# Designing a minibinder against ErpA

This site on the iron-sulfur cluster insertion protein ErpA, from a Deltaproteobacteria bacterium, mixes exposed hydrophobic side chains with acidic and glycine-rich loops. A binder, here 77 residues long, has to cover the greasy surface without stranding polar groups away from water.

Target sequence: MSLMTVTESAAQQIKRLLDQEGKTETHALRMKVVGGGCSGLQYQLAFDDRRRDEDSELESNGVRVLVDEKSALYLVGTTLDYVDTLMESGFKIQNPNAKSTCGCGQSFGA

Starting binder: QEEKYLSEKERARIIGRIIYKMYLRNGGNFDKFYKKFKKTFYEEPPEPGLPLSEEQRKIMEKILELIRKKKLKKLLQ

Co-folded model of the target and the binder:
């Protein structure tokens, strides 16, 4: 049982981005929660090749995810999804523990 | 499209594992661990405290009490 889920749609997009940057074999998705944003939370997505002792590591739909211990408590039960519609495309985080959900800030290639 | 929700029991176990790992990383010393935990979540945050649901806050407080009394390890199995 993992702390969060990455949908198949999000996983495919993450794998595409990793491949485009040549990072597929060396990097995982790092997710971080910080204060800010419209709900008081902001989600940061990046690729990171370092795993630290305080990190929680999980795998969902073939994507390795790293989360620091502080962020892990805020991400329990969340789902990372990717939406690609005629009007918009982007990652979306569904968090049943928050009163509202905003689009995430994201930074890849870091 | 299936939405994945954790049961209350599953959520509590995951949260307990995260917090217990933090406790163990601080040498299994409740005072040292709790000082860091309070600083991270209750005191002097570099940004406003991150909101948690009332349910998650209750789970965290129960887990902290169990760790202090050294009763949590059994529940994480």
């Amino acid at each position: 049982m993992s702390l969060m889920t990455v949908t198949e749609s999000a996983a495919q997009q993450i794998k595409r981005l990793l491949d485009q940057e040549g990072k597929t074999e060396t990097h995982a998705l790092r997710m971080k929660v910080v204060g800010g944003g419209c709900s008081g939370l902001q989600y940061q997505l990046a690729f990171d090749d370092r795993r630290r002792d305080e990190d929680s590591e999980l795998e969902s739909n073939g994507v390795r995810v790293l989360v620091d211990e502080k962020s892990a408590l805020y991400l329990v039960g969340t789902t990372l999804d990717y939406v690609d519609t005629l009007m918009e495309s982007g990652f979306k985080i569904q968090n049943p523990n928050a009163k509202s959900t905003c689009g995430c800030g994201q930074s890849f290639g870091a | 499209q299936e939405e994945k929700y954790l049961s209350e029991k599953e959520r509590a176990r995951i949260i307990g594992r995260i917090i217990y790992k933090m406790y163990l990383r601080n040498g299994g010393n409740f005072d040292k661990f709790y000082k860091k935990f309070k600083k991270t979540f209750y005191e002097e945050p570099p940004e406003p405290g991150l909101p948690l649901s009332e349910e998650q806050r209750k789970i965290m407080e129960k887990i902290l009490e169990l760790i202090r009394k050294k009763k949590l390890k059994k529940l994480l199995q």

All structures and effects here come from computation, not experiment. Each candidate is made from the best design so far, the parent sequence, and replaces it only if predicted to be better. Edits always refer to binder residues.

## Candidate 1

Predicted affinity annotation (p.Glu3Tyr/p.Pro46Glu): improvement over the parent sequence. In the binder's N-terminal loop, Glu3 has no steady partner, whereas Tyr3 lies against target Thr79, Asp81 and Gln94 and hydrogen-bonds to Asp81. Loop position 46 stays unengaged, so the tyrosine is the likelier cause. Both edits carry forward.

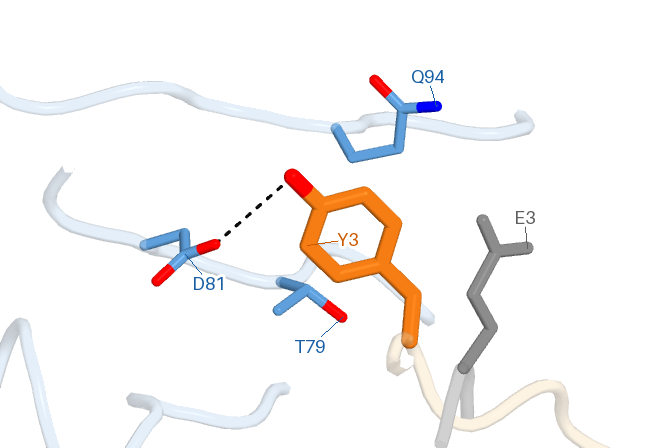
p.Glu3Tyr beside target Thr79, Asp81 and Gln94, with the old side chain gray, the new one orange and target residues blue. In every panel, a dashed line is a polar contact in that particular model; the text goes by what most predictions agree on, which may be fewer bonds.

## Candidate 2

Should p.Lys21Glu/p.Gln56Ile be adopted, the target is expected to be held far more weakly. The parent's Lys21 (helix 1) and Gln56 (helix 3) hydrogen-bond to the backbone of target Asp55 and Leu73, respectively. Neither replacement side chain can donate such a bond, a possible explanation, but the variant cannot be placed reliably.

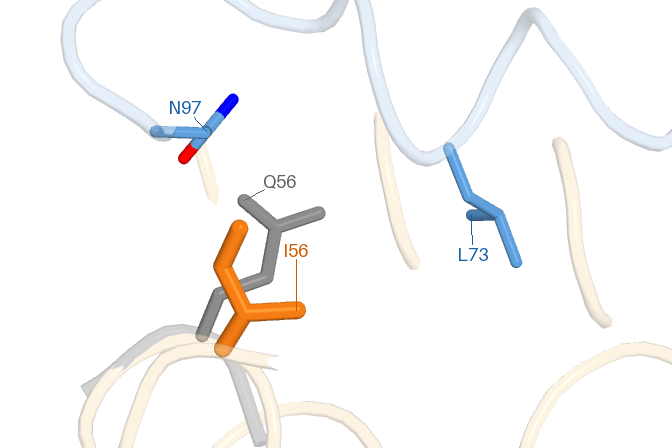
p.Gln56Ile laid onto the earlier pose, with target Leu73 and Asn97.

## Candidate 3

If we introduce p.Lys4Phe/p.Glu10Asn, the prediction is looser binding. Replacing an idle loop lysine, Phe4 meets target Leu3, Met4, Thr5 and Gly77 and makes a backbone hydrogen bond to Thr79. Position 10 in helix 1 still touches target Met1. These contacts do not explain the decline.

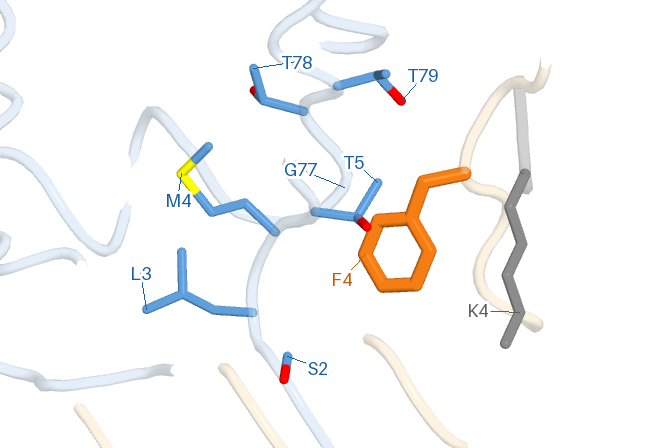
p.Lys4Phe near target Leu3, Met4, Thr5, Gly77 and Thr79.

## Candidate 4

p.Glu2Lys/p.Glu47Ile leaves the modelled hold on the target tighter than the parent's. In the loop after helix 2, Glu47 only grazes ErpA, while Ile47 settles against target Val33, Val34, Leu41 and Tyr74. This hydrophobic patch plausibly prefers a hydrocarbon to a carboxylate. Position 2 stays unengaged, and both edits are kept.

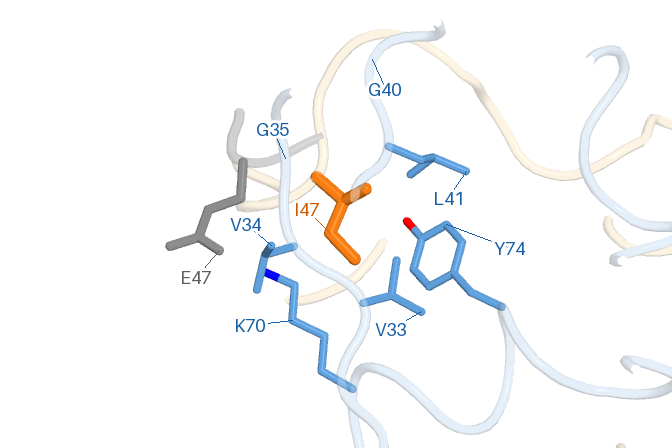
p.Glu47Ile among target Val33, Val34, Leu41 and Tyr74.

## Candidate 5

p.Phe37Ile/p.Gln56Met in the binder: likely a poorer binder than the parent, by prediction. Phe37 in helix 2 rests on target Leu73, a contact the shorter isoleucine loses. Met56 gives up glutamine's hydrogen bonds to target Leu73 and Asn97. Either loss could be responsible.

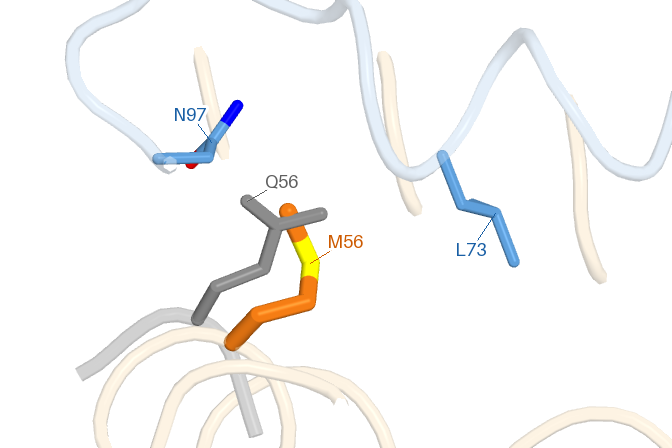
p.Gln56Met with target Leu73 and Asn97.

## Candidate 6

Predicted affinity annotation (p.Met22Lys/p.Pro48Gln): steep decline from the parent sequence. Met22 in helix 1 covers target Glu69 and Leu73, while loop Pro48 skims target Gly40. A charge beside Leu73 or a floppier loop might be costly, but the variant yields no trustworthy pose to check.

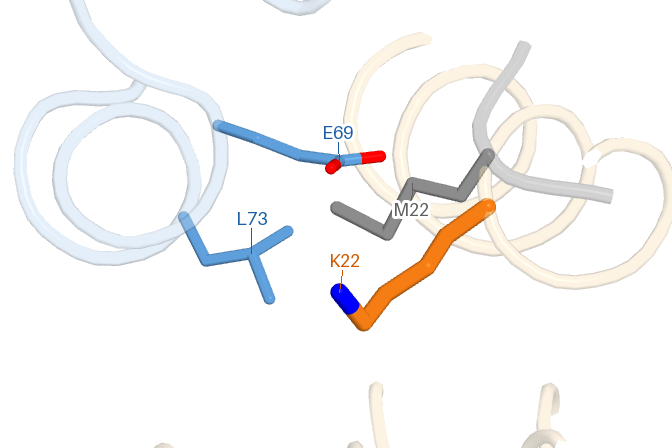
p.Met22Lys with target Glu69 and Leu73.

## Candidate 7

Should p.Glu46Gln/p.Leu50Met be adopted, the target is expected to be held about equally tightly. Gln46 still touches target Lys70 but loses glutamate's salt bridge. Loop residue 50 keeps target Leu41 and trades Ala98 for Val33 and Tyr74. The effects may be small or may cancel, and the parent stays.

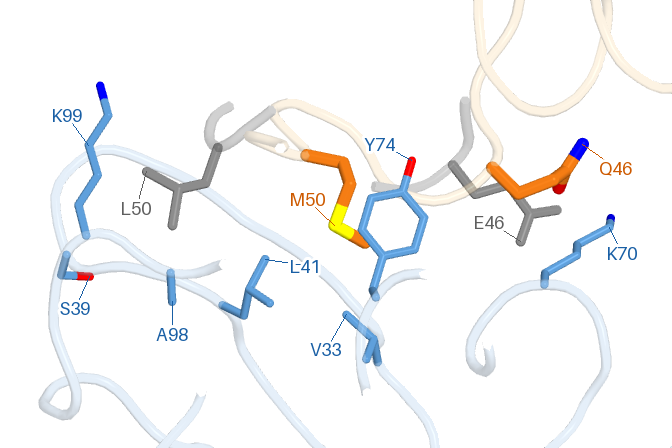
p.Leu50Met and p.Glu46Gln near target Val33, Leu41, Lys70, Tyr74 and Ala98.

## Candidate 8

If we introduce p.Pro51Leu/p.Ile67Leu, the prediction is tighter binding. Loop residue 51 brushes target Asn97 before and after, now also Ala98, and residue 67 in helix 3 stays off the interface. Such faint contacts leave the gain unexplained. Both edits carry forward.

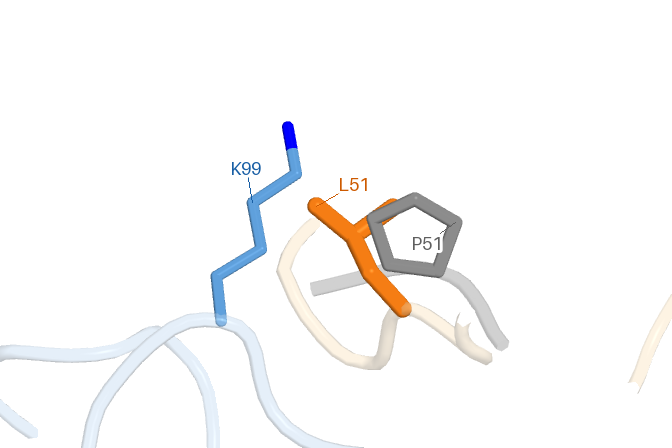
p.Pro51Leu with target Lys99.

## Candidate 9

p.Tyr3Trp/p.Leu51Tyr leaves the modelled hold tighter than the parent's. The pose shifts, and residue 3 exchanges the polar patch around target Asp81 for Val76, Gly77 and Pro96, a surface that plausibly suits a broad indole ring. Tyr51 now leans on target Lys99. Either edit could contribute, and both are kept.

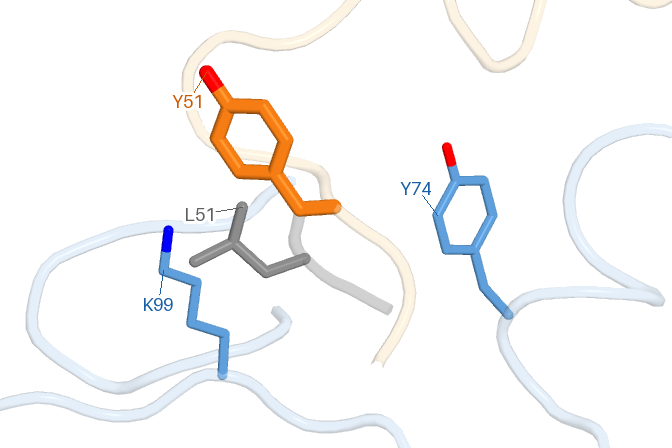
p.Leu51Tyr with target Tyr74 and Lys99.

## Candidate 10

p.Glu46Gln/p.Ile47Phe in the binder: likely a poorer binder than the parent, by prediction. Previously unengaged, residue 46 reaches target Lys70, and residue 47 spreads from target Val33 to Val34, Gly35 and Tyr74. However, binder Leu50 loses Val33, so the ring may be crowding its own loop.

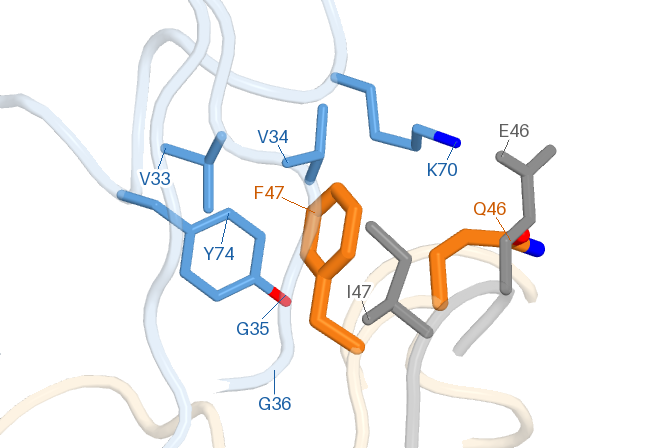
p.Ile47Phe and p.Glu46Gln near target Val33, Val34, Gly35, Lys70 and Tyr74.

## Candidate 11

Predicted affinity annotation (p.Trp3Tyr/p.Glu55Lys): decline from the parent sequence. Residue 3 leaves target Val76, Gly77 and Pro96 and returns to Thr79, Asp81 and Gln94. Binder Ile18 and Ile19 also lose target Leu3 and Leu73, respectively. Since position 55 in helix 3 has no steady partner either way, losing tryptophan is the likelier cause.

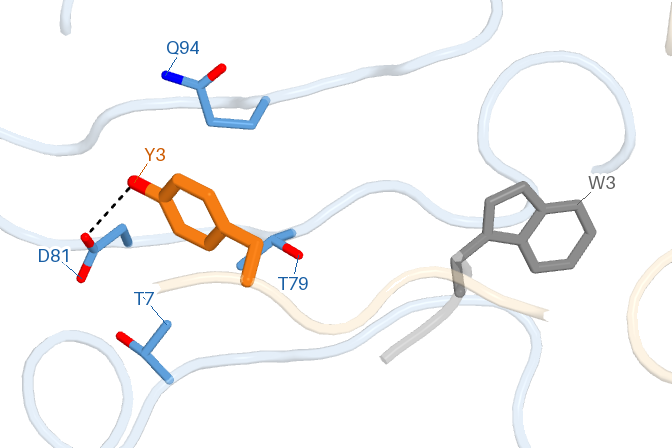
p.Trp3Tyr, the old binder laid onto the new pose, with target Thr79, Asp81 and Gln94.

## Candidate 12

Should p.Lys4Ser/p.Gln56Asn be adopted, the target is expected to be held far more weakly. Asn56 retains the hydrogen bond to target Asn97 but loses the one to Leu73's backbone, probably because it is a methylene shorter. Position 4 remains unengaged, although neighbouring Trp3 slips off target Val76 and Gly77.

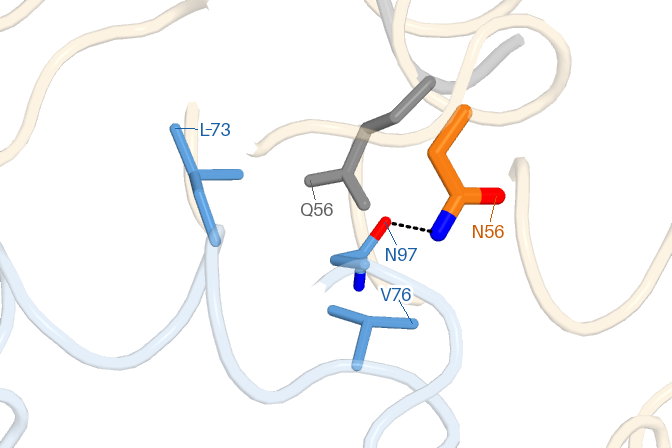
p.Gln56Asn with target Leu73, Val76 and Asn97.

## Candidate 13

If we introduce p.Phe41Lys/p.Pro48Asn, the prediction is much looser binding. Phe41 in helix 2 covers target Lys70, Leu73 and Tyr74, whereas Lys41 makes only a backbone hydrogen bond to Tyr74. Binder Tyr42 moves in, apparently without compensating. Residue 48 stays peripheral, so replacing the aromatic ring with a charge is the likelier problem.

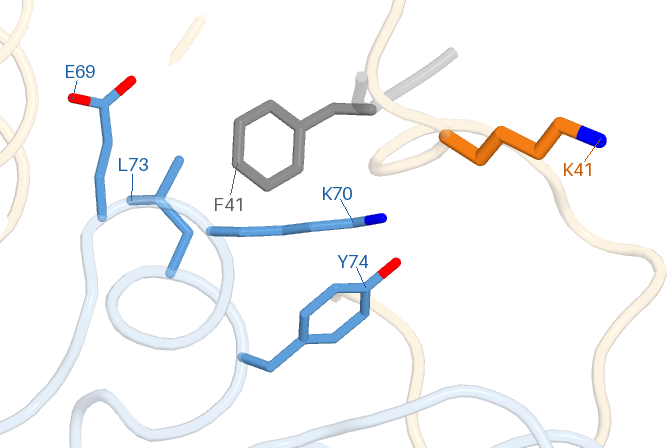
p.Phe41Lys with target Glu69, Lys70, Leu73 and Tyr74.

## Candidate 14

p.Lys4Ser/p.Lys21Arg/p.Gly49Val/p.Tyr51Leu leaves the modelled hold tighter than the parent's. Lys21 bonds to the backbone of target Asp55, while Arg21, with more donors, also reaches the Asp53 and Glu54 backbone and Ser56. Leu51 nestles against target Gly40 and Leu41, pairing its backbone with Lys99. Val49 just grazes target Tyr74, and Ser4 is unengaged.

No edit can be credited alone, and all carry forward. Serine's presence here also points to Asn56 as the main problem in candidate 12.

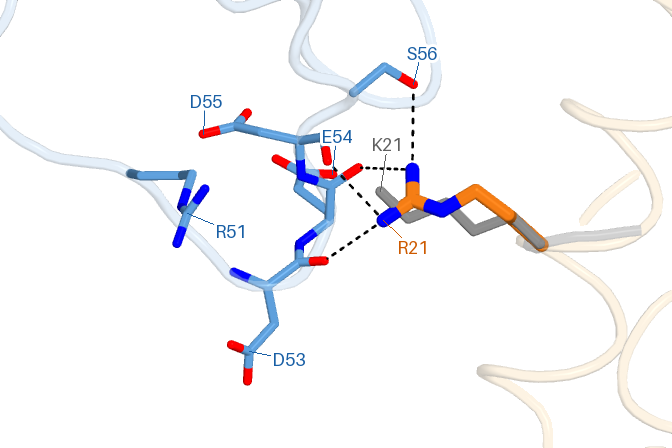
p.Lys21Arg beside target Arg51, Asp53, Glu54, Asp55 and Ser56.

## Candidate 15

p.Gln1Lys/p.Leu51Thr in the binder: likely a poorer binder than the parent, by prediction. Thr51 keeps target Gly40 and the backbone pairing with Lys99 but loses Leu41, suggesting that the smaller, polar side chain covers too little. At the terminus, Lys1 gains only a glancing contact with target Met1.

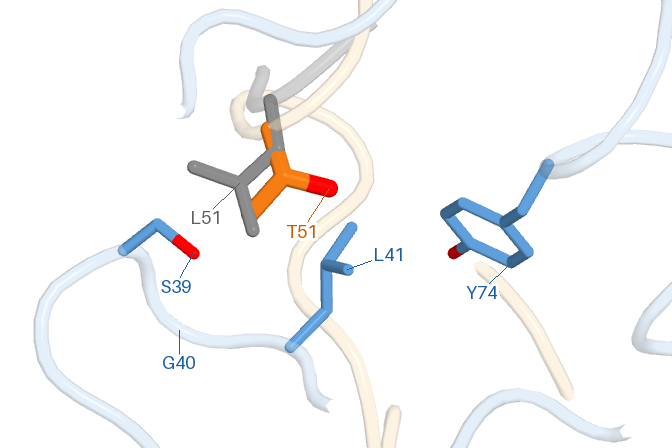
p.Leu51Thr with target Ser39, Gly40, Leu41 and Tyr74.

## Candidate 16

Predicted affinity annotation (p.Ile15Ala/p.Leu51Lys): steep decline from the parent sequence. Ile15 in helix 1 sits on target Val76, which alanine scarcely reaches. Lys51 keeps target Leu41 but loses Gly40 and the Lys99 pairing. Binder Trp3 also leaves its patch, so the damage may be spread across the interface.

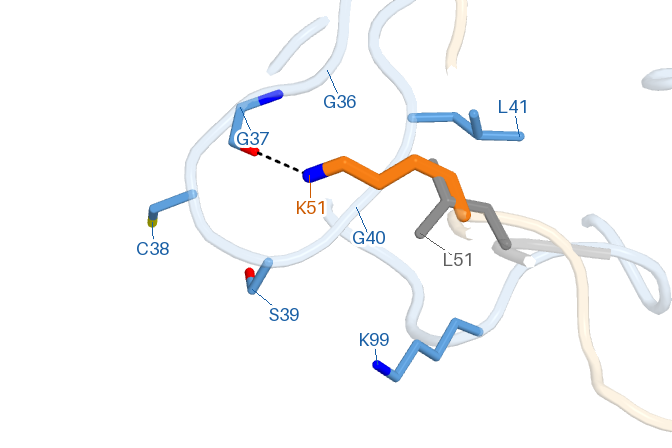
p.Leu51Lys near target Gly40, Leu41 and Lys99.

## Candidate 17

Should p.Arg25Ala/p.Ile47Phe be adopted, the target is expected to be held far more weakly. Ala25 in helix 1 forfeits arginine's salt bridge to target Glu69 and its contact with Glu54, and binder Arg21 loses bonds to the acidic loop. Phe47 trades target Leu41 for Gly35 and Lys70. The drop exceeds that of candidate 10, also carrying Phe47, which suggests Arg25 matters.

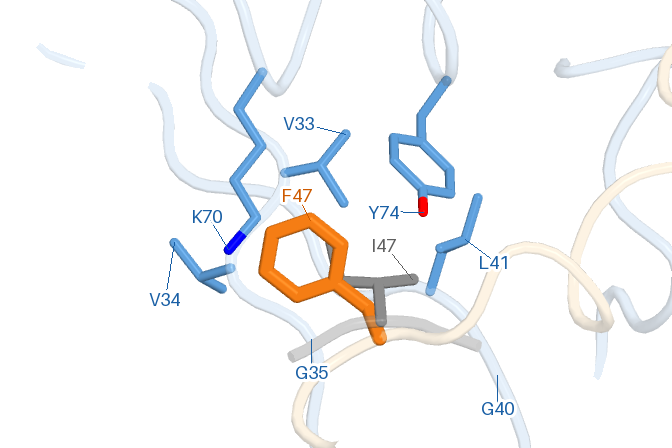
p.Ile47Phe near target Val33, Val34, Gly35, Leu41, Lys70 and Tyr74.

## Candidate 18

If we introduce p.Leu6Met/p.Phe37His/p.Phe41Ile/p.Leu51Tyr, the prediction is much looser binding. His37 loses target Leu73, and Ile41 loses Lys70 and scarcely meets Leu73 or Tyr74. Loop residue 6 keeps target Met1, while Tyr51 retains leucine's contacts and adds target Gly36 and a hydrogen bond to Gly37's backbone. Removing the phenylalanines is the most plausible cause.

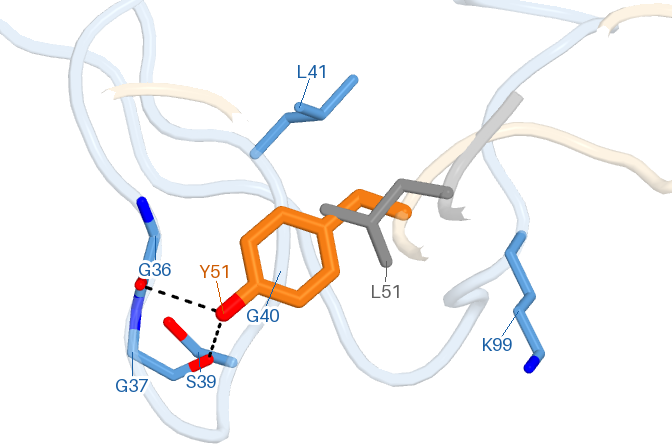
p.Leu51Tyr near target Gly36, Gly37, Gly40, Leu41 and Lys99.

## What ErpA wants from a binder

Candidate 14 is the best overall, with a confidently modelled interface and predicted binding far better than the starting design's.

Final binder: QKWSYLSEKERARIIGRIIYRMYLRNGGNFDKFYKKFKKTFYEEPEIPVLLLSEEQRKIMEKILELLRKKKLKKLLQ

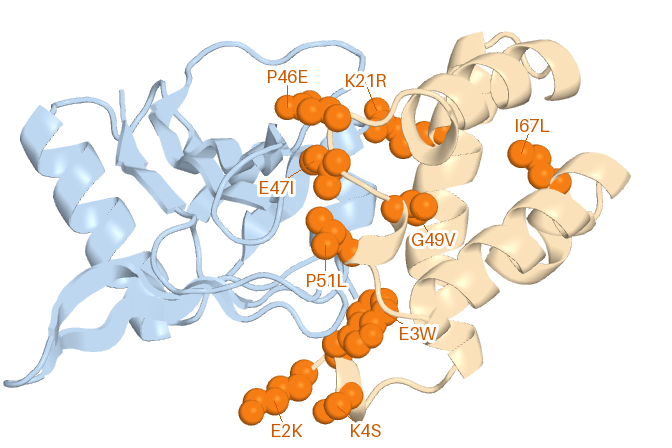
The final complex, target pale blue and binder pale orange, with side chains that differ from the start as orange spheres.

The predictions favor a hydrophobic core over target Ala72, Leu73, Tyr74 and Val76, supplied by binder Ile15, Ile18, Ile19, Met22, Phe37 and Phe41. Around it, they favor tryptophan at binder position 3 for target Val76 and Pro96, isoleucine at 47 for the Val33 patch, and leucine at 51 for Gly40 and Leu41, although tyrosine at 51 also features in an improved design.

The favored polar anchors are long hydrogen-bond donors: binder Arg21 for the acidic loop's backbone, Arg25 for target Glu69, and Gln56 for the backbone of target Leu73.

Because edits always come in groups, individual assignments remain inferences. With that caveat, the predictions argue against shrinking or charging the core, removing either arginine, replacing Gln56, or putting phenylalanine at 47. Extra contacts alone do not guarantee a better predicted binder.